Mutating a nanobody against a DUF3090 family protein

The target was a protein of the DUF3090 family. Its binding site consisted mostly of beta strands, along with nearby loops and a small part of a helix.

Target sequence: MSDGAEFGEADRLAVGAFGEPGQRVFLLQIGQGERVLTVKVEKGQVTELVASLERVMADRPLDSSPDRTAARLADHAEPEWVVGSIRLGYDSRTERVALVLEEFRGEVAQDDDEPATALILISPQQVAALVAEVSDLVAAGRPSCDLCGYPLDPSGHVCPKTNGHRPPKL

Starting nanobody sequence: QVQLVESGGGLVQPGGRLRLSCAASGFTVVFDINQWYRQSPGTERELVAAIRLVGSETDYGDSVKGRFTISRDNAKTTVYLEMNSLKPEDTATYYCSARDFEGQYWGRGTQVTVSS

A model of the two together, with the target as the first chain:
């Protein structure tokens, strides 16, 4: 996986948090055209990502009222891999932030087992939308359904994945 | 703080080969351009090779084109310079350089000496 890890200019950049408070699973989704990648991230990683994005964009005005719907991952998708690191670059030719994701490698990984990597270019508008959505997810602490990914209400949740039957509380 | 550390320099005979490495530390960003420069005493630094983050596009100085190859690891933390068919004219201190959104950074350099 070499140049295939480069997605070009994103038309999909979304984040979601799913599951019970204190046990939420965060997913990040990137894509361009038919190429879509969903990965698992930790809360701390997305918090650090927002801080880094704000640093990269410090001299560039961000939209104060971004359309956060585009950055919201509404449906739980199965992640292809777990992120070990998130790094940011800046591509001066397109004036876009380069988002570089690298797969987490366990301690027993072989040297010839190359971690998966992904590079995607995101626009200032996508940065603003993502920052706003992550801030809401972290501040709200909303639990989400592990099966369907929709937010859980305190009173319960009718999960579309369970044929309409109410699942037990987690 | 970002720090760049070169390694792999040394003494080699004409026609020989060396591989230089540049490892970056102290950072959570990736560089949008990585470069190798060289300088001989009494001359100005000259660009040897460059590699961009996006597309892995490369560029080379005319005097090394076809003999040197710049590359980097998949994690984008180490940049290499493969030097083949070395000539006495390649004798210089080789510096790696990197640029991110905050500025440009330089290593301390590593000496390459091509001599009989």

Residues are numbered sequentially along each chain, not by an antibody scheme. All structures and effects described here are computed predictions, plausible but unverified by experiment.

In the starting design, binder Val30 in CDR1 made a backbone hydrogen bond with target Leu88 and lay against target Arg87 and Val100. In CDR2, binder Val54 rested on target Asp91 and Leu121, and binder Glu57 formed a salt bridge with target Arg93. In CDR3, binder Phe101 met target Val56 and Tyr90. Each mutant was built from and compared with the reference, the best design so far.

V29I with E102L left the binder's predicted hold looser than the reference's. Binder Val29 had only grazed target Arg87 and Leu88, and binder Glu102 had no lasting contact. The mutant could not be placed reliably, so the cause remained unclear.

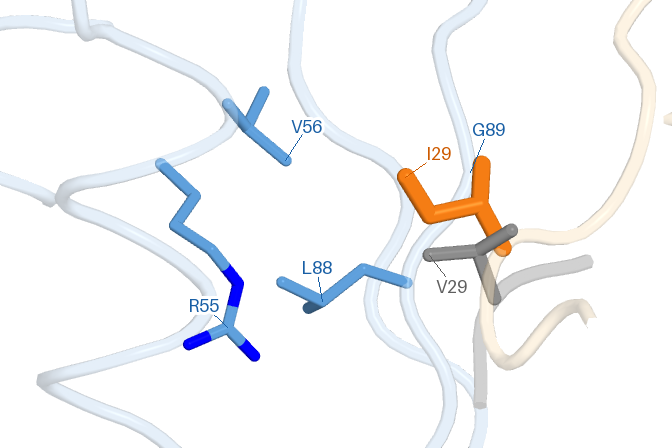
V29I near target Val56, Leu88 and Gly89, with the old side chain gray, the new one orange and target residues blue. These views use one predicted model apiece and draw its polar contacts as dashes; the discussion ignores those that don't recur across predictions.

The binder was changed by D32A, and modelled binding was greatly impaired. Binder Asp32, in CDR1, had lightly touched target Tyr90 and Ser92, while the alanine mutant had no dependable pose. The carboxylate may have mattered more than those light contacts suggested.

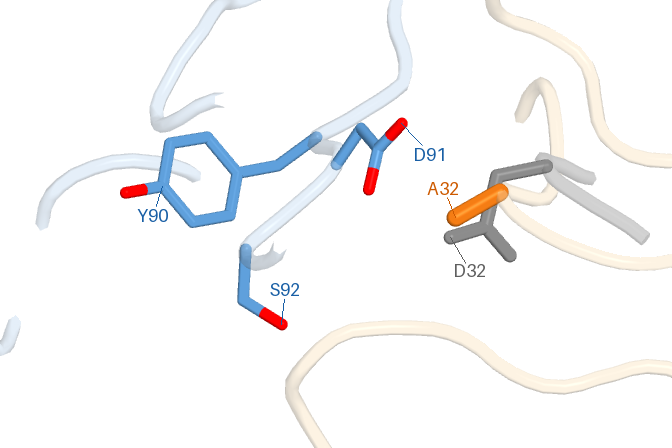
D32A beside target Tyr90, Asp91 and Ser92.

Judged against the reference, the D32F mutant's computed hold was far looser. Its placement was uncertain too. An aromatic ring was apparently no substitute for the acidic group near target Ser92.

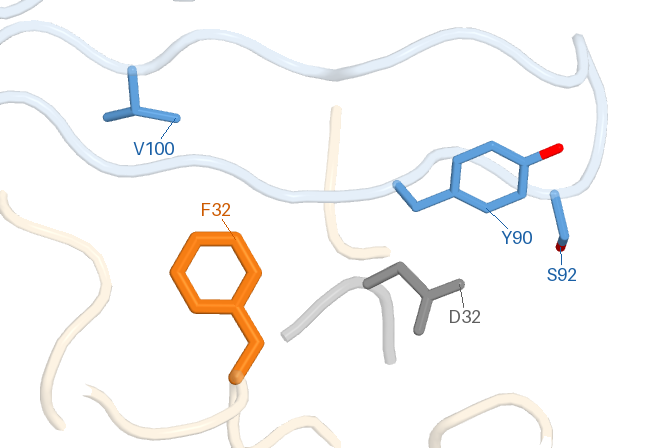
D32F laid onto the earlier design's pose, with target Tyr90, Ser92 and Val100.

For D32S with G55R, binding was expected to be weaker than the reference's. Serine kept binder position 32 polar but removed its charge, while arginine replaced a CDR2 glycine whose backbone had bonded to target Glu6. No clear pose emerged, and the two effects could not be separated.

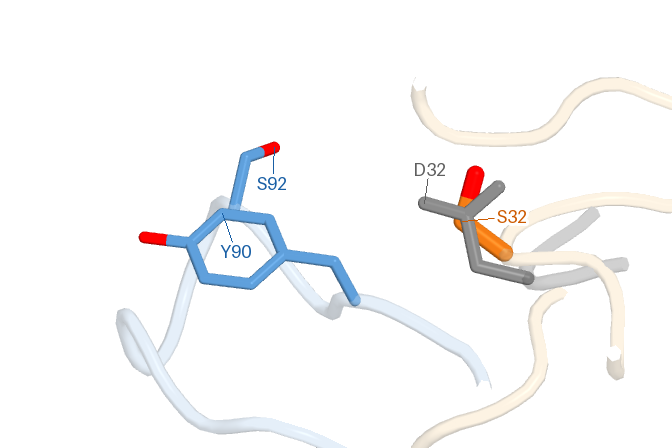
D32S beside target Tyr90 and Ser92.

The L53P mutant was dropped, with much poorer predicted binding. Binder Leu53, in CDR2, had brushed target Glu6, Ala98 and Leu119. Proline restricts the backbone and may have distorted the loop, though there was no trustworthy pose to check.

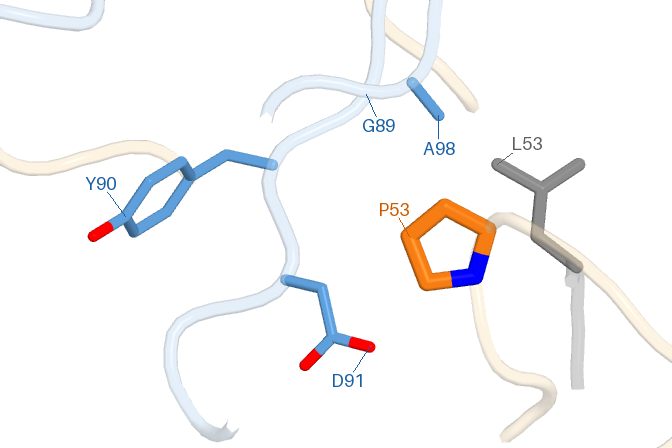
L53P with target Gly89, Tyr90, Asp91 and Ala98.

Following G55N, S56Y and E102M, the target was predicted to be bound far less well. Binder Gly55 and Ser56 had both sat by target Glu6, where larger side chains might have been crowded. With the complex unresolved, no single mutation could be blamed.

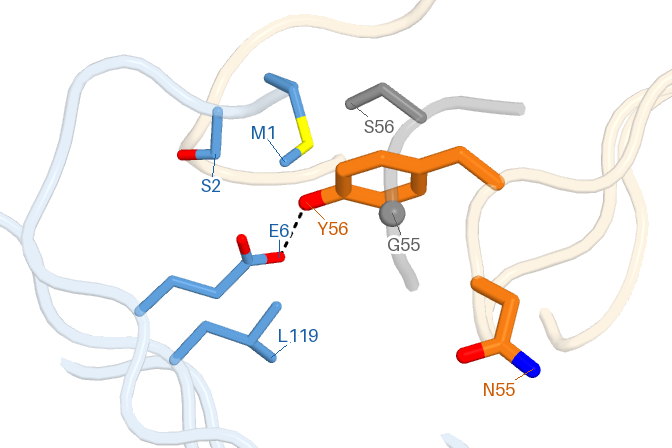
S56Y and G55N with target Met1, Ser2, Glu6 and Leu119.

D32E with L53R left the modelled hold much looser, and the binder's position undetermined. One mutation lengthened the acid near target Ser92, and the other put a charge near the nonpolar target Ala98 and Leu119. Burying a charge is costly, but this pair did not isolate that effect.

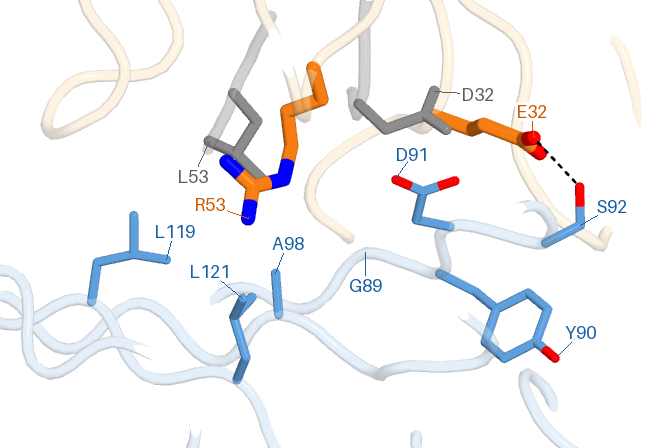
L53R and D32E with target Asp91, Ser92, Ala98 and Leu119.

The binder was changed by L53F, and predicted binding was impaired. Where leucine had made only glancing contact, the ring pressed against target Gly89, Ala98 and Val100. However, binder Val30 lost its packing on target Val100, suggesting that the ring gained its place at a neighbor's expense.

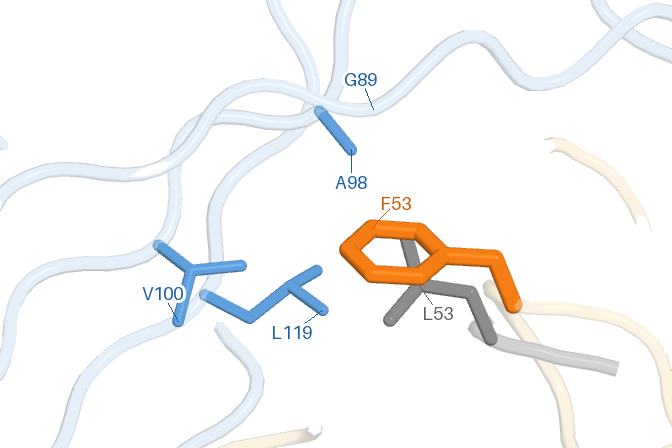
L53F with target Gly89, Ala98, Val100 and Leu119.

Against the reference, the mutant carrying R52A, L53H and F101M had a far looser computed hold. It removed binder Arg52's side-chain reach toward target Arg93, made position 53 more polar, and replaced the ring lying on target Val56 and Tyr90. No reliable structure showed which mattered.

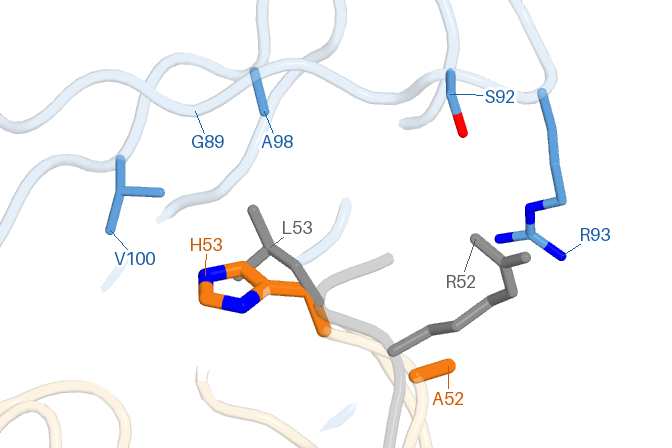
L53H and R52A laid onto the earlier design's pose, with target Ser92, Arg93, Ala98 and Val100.

For V54W, binding was expected to be much weaker. Binder Val54 had fitted against target Asp91 and Leu121 while its backbone bonded to target Arg93. Tryptophan was probably too bulky for that spot, although its own contacts could not be established.

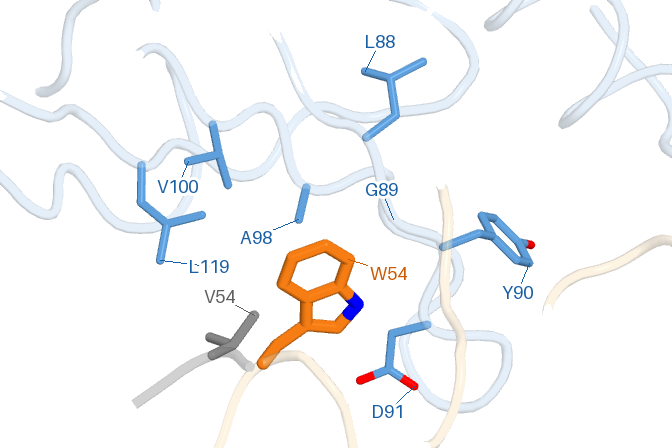
V54W with target Tyr90, Asp91, Ala98 and Leu119.

The mutant with R52Y and S56G was set aside, as it bound less well in the model. Binder Tyr52 still lay against target Arg93, without arginine's like charge, while binder Gly56 lost serine's faint contact with target Glu6. Removing an apparent repulsion was not enough here, perhaps because glycine also loosened the loop.

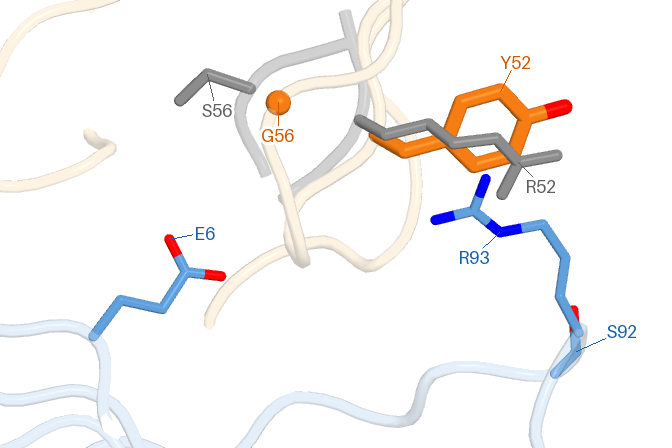
R52Y and S56G with target Glu6, Ser92 and Arg93.

Following T28N, G55R and F101Y, the target was predicted to be bound better, and this mutant became the reference. In CDR1, binder Thr28 had only skimmed target Ile86, Arg87 and Leu88, whereas Asn28 made a backbone-to-backbone hydrogen bond with that leucine. Binder Arg55 kept the backbone bond to target Glu6, despite bringing positive charge near target Arg93, and binder Tyr101 kept the packing on target Val56 and Tyr90.

Elsewhere, binder Asp32 gained a hydrogen bond to the backbone of target Ser92. Better seating of CDR1 along the target strand was a plausible explanation, but no one mutation could take the credit.

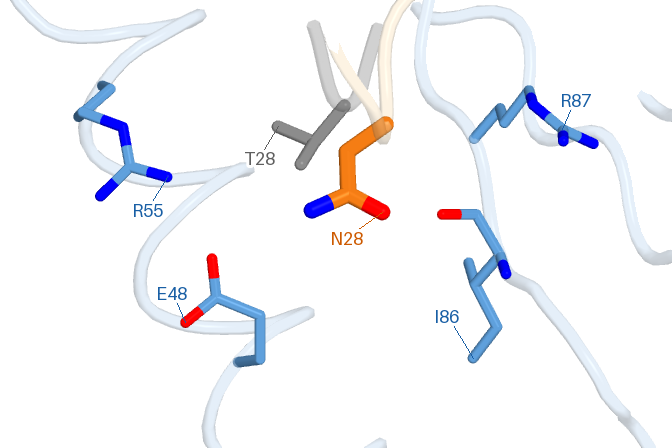
T28N with target Glu48, Arg55, Ile86 and Arg87.

L53F, made on this new reference, left the predicted hold far looser. Binder Leu53 had by now settled against target Leu119, and the phenylalanine mutant could not be positioned with confidence. The ring seemed a poor fit in either background.

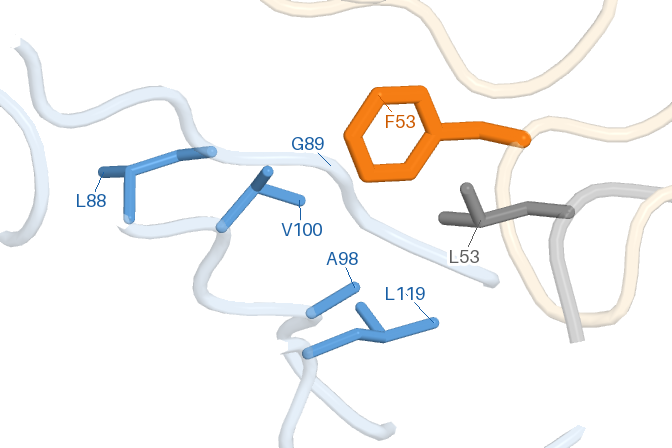
L53F with target Leu88, Gly89, Ala98, Val100 and Leu119.

The binder was changed by L53I, and computed binding was severely impaired. Isoleucine still touched target Leu119, but binder Asp32 lost its hydrogen bonds to the backbone and side chain of target Ser92, and binder Arg55 no longer sat near target Arg93. Branching closer to the backbone may have disturbed the neighboring loops, even though the side chain's size was unchanged.

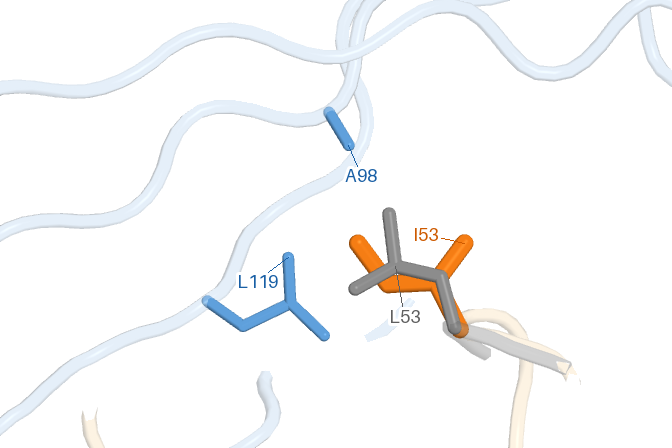
L53I beside target Ala98 and Leu119.

Judged against the reference, D32M with R52M gave a far looser modelled hold. Binder Met32 traded hydrogen bonds with target Ser92 for packing on target Gly89, Tyr90 and Asp91, while binder Met52 lost touch with target Arg93. The binder shifted, separating its Val54 from target Asp91 and breaking its Glu57 salt bridge. The new packing apparently could not repay those losses.

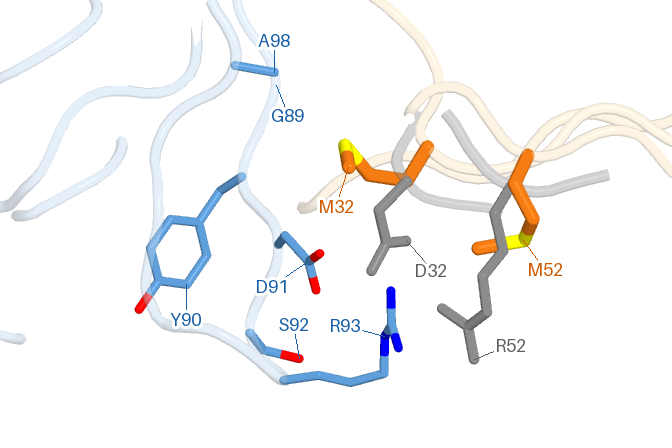
D32M and R52M with target Gly89, Tyr90, Asp91, Ser92 and Arg93.

For D32E alone, binding was expected to be stronger than the reference's, and the mutation was carried forward. Binder Glu32 preserved the hydrogen bonds to target Ser92 and added packing against target Asp91 and Ser92. The extra methylene seemed to improve the fit enough to offset the nearby negative charge of target Asp91. This cast suspicion on L53R in the earlier pairing, although the background had also changed.

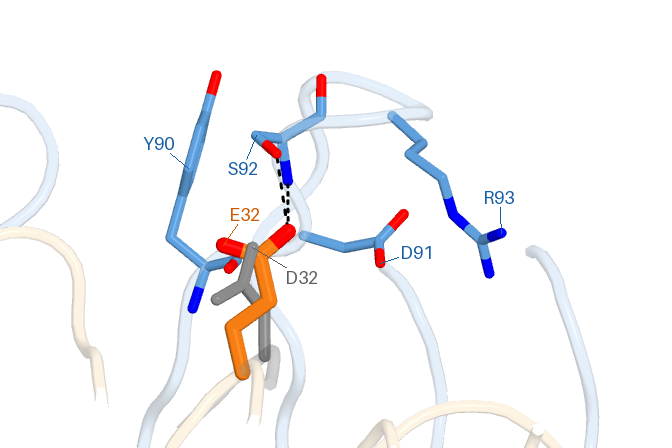
D32E with target Tyr90, Asp91, Ser92 and Arg93.

The mutant with D100S and Y101R was kept, with better predicted binding. In the reference, binder Tyr101 had rested on target Val56. Arg101 instead hydrogen-bonded to that residue's backbone, formed a salt bridge with target Asp59 and lay against target Tyr90. Arginine's long stem and charged tip plausibly suited this mixed surface.

Binder framework residues Ala75 and Thr77 also gained packing on target Glu102 and Arg87, respectively. Binder position 100 had no stable contact before or after, but removing its charge could have helped indirectly, so the gain belonged to the pair.

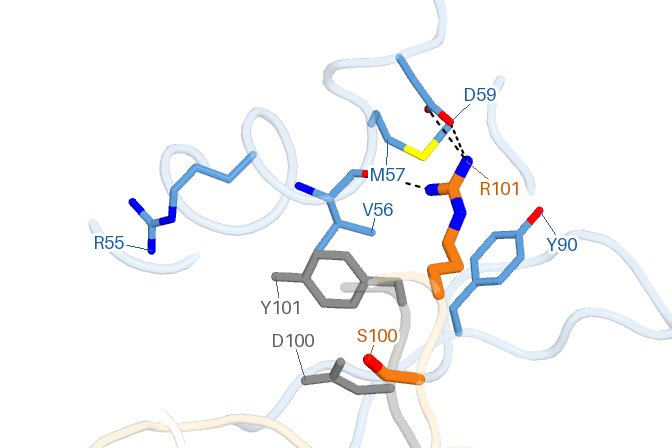
Y101R and D100S with target Val56, Met57, Asp59 and Tyr90.

This was the best design overall. It carried T28N, D32E, G55R, D100S and F101R relative to the start, had a confidently modelled interface, and was predicted to bind far better than the starting nanobody.

Final sequence: QVQLVESGGGLVQPGGRLRLSCAASGFNVVFEINQWYRQSPGTERELVAAIRLVRSETDYGDSVKGRFTISRDNAKTTVYLEMNSLKPEDTATYYCSARSREGQYWGRGTQVTVSS

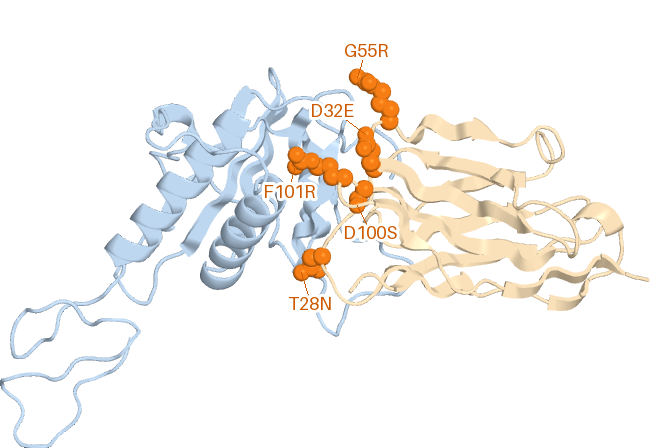
The whole final complex, with the target pale blue, the binder pale orange and side chains that differ from the start as orange spheres.

Taken together, the predictions favored a binder whose CDR1 backbone paired with target Leu88 through positions 28 and 30, with an acid at position 32, preferably glutamate, bonding to target Ser92. In CDR2 they favored keeping leucine at 53 against target Leu119 and a compact valine at 54, with binder Arg52 and Glu57 beside target Arg93. In CDR3 they favored arginine at 101, accompanied by serine at 100, reaching target Val56, Asp59 and Tyr90.

They disfavored nonpolar side chains at binder position 32, tryptophan at 54 and every replacement tried for Leu53. On this target, added packing appeared worthwhile only when the surrounding contacts, especially the polar ones, survived.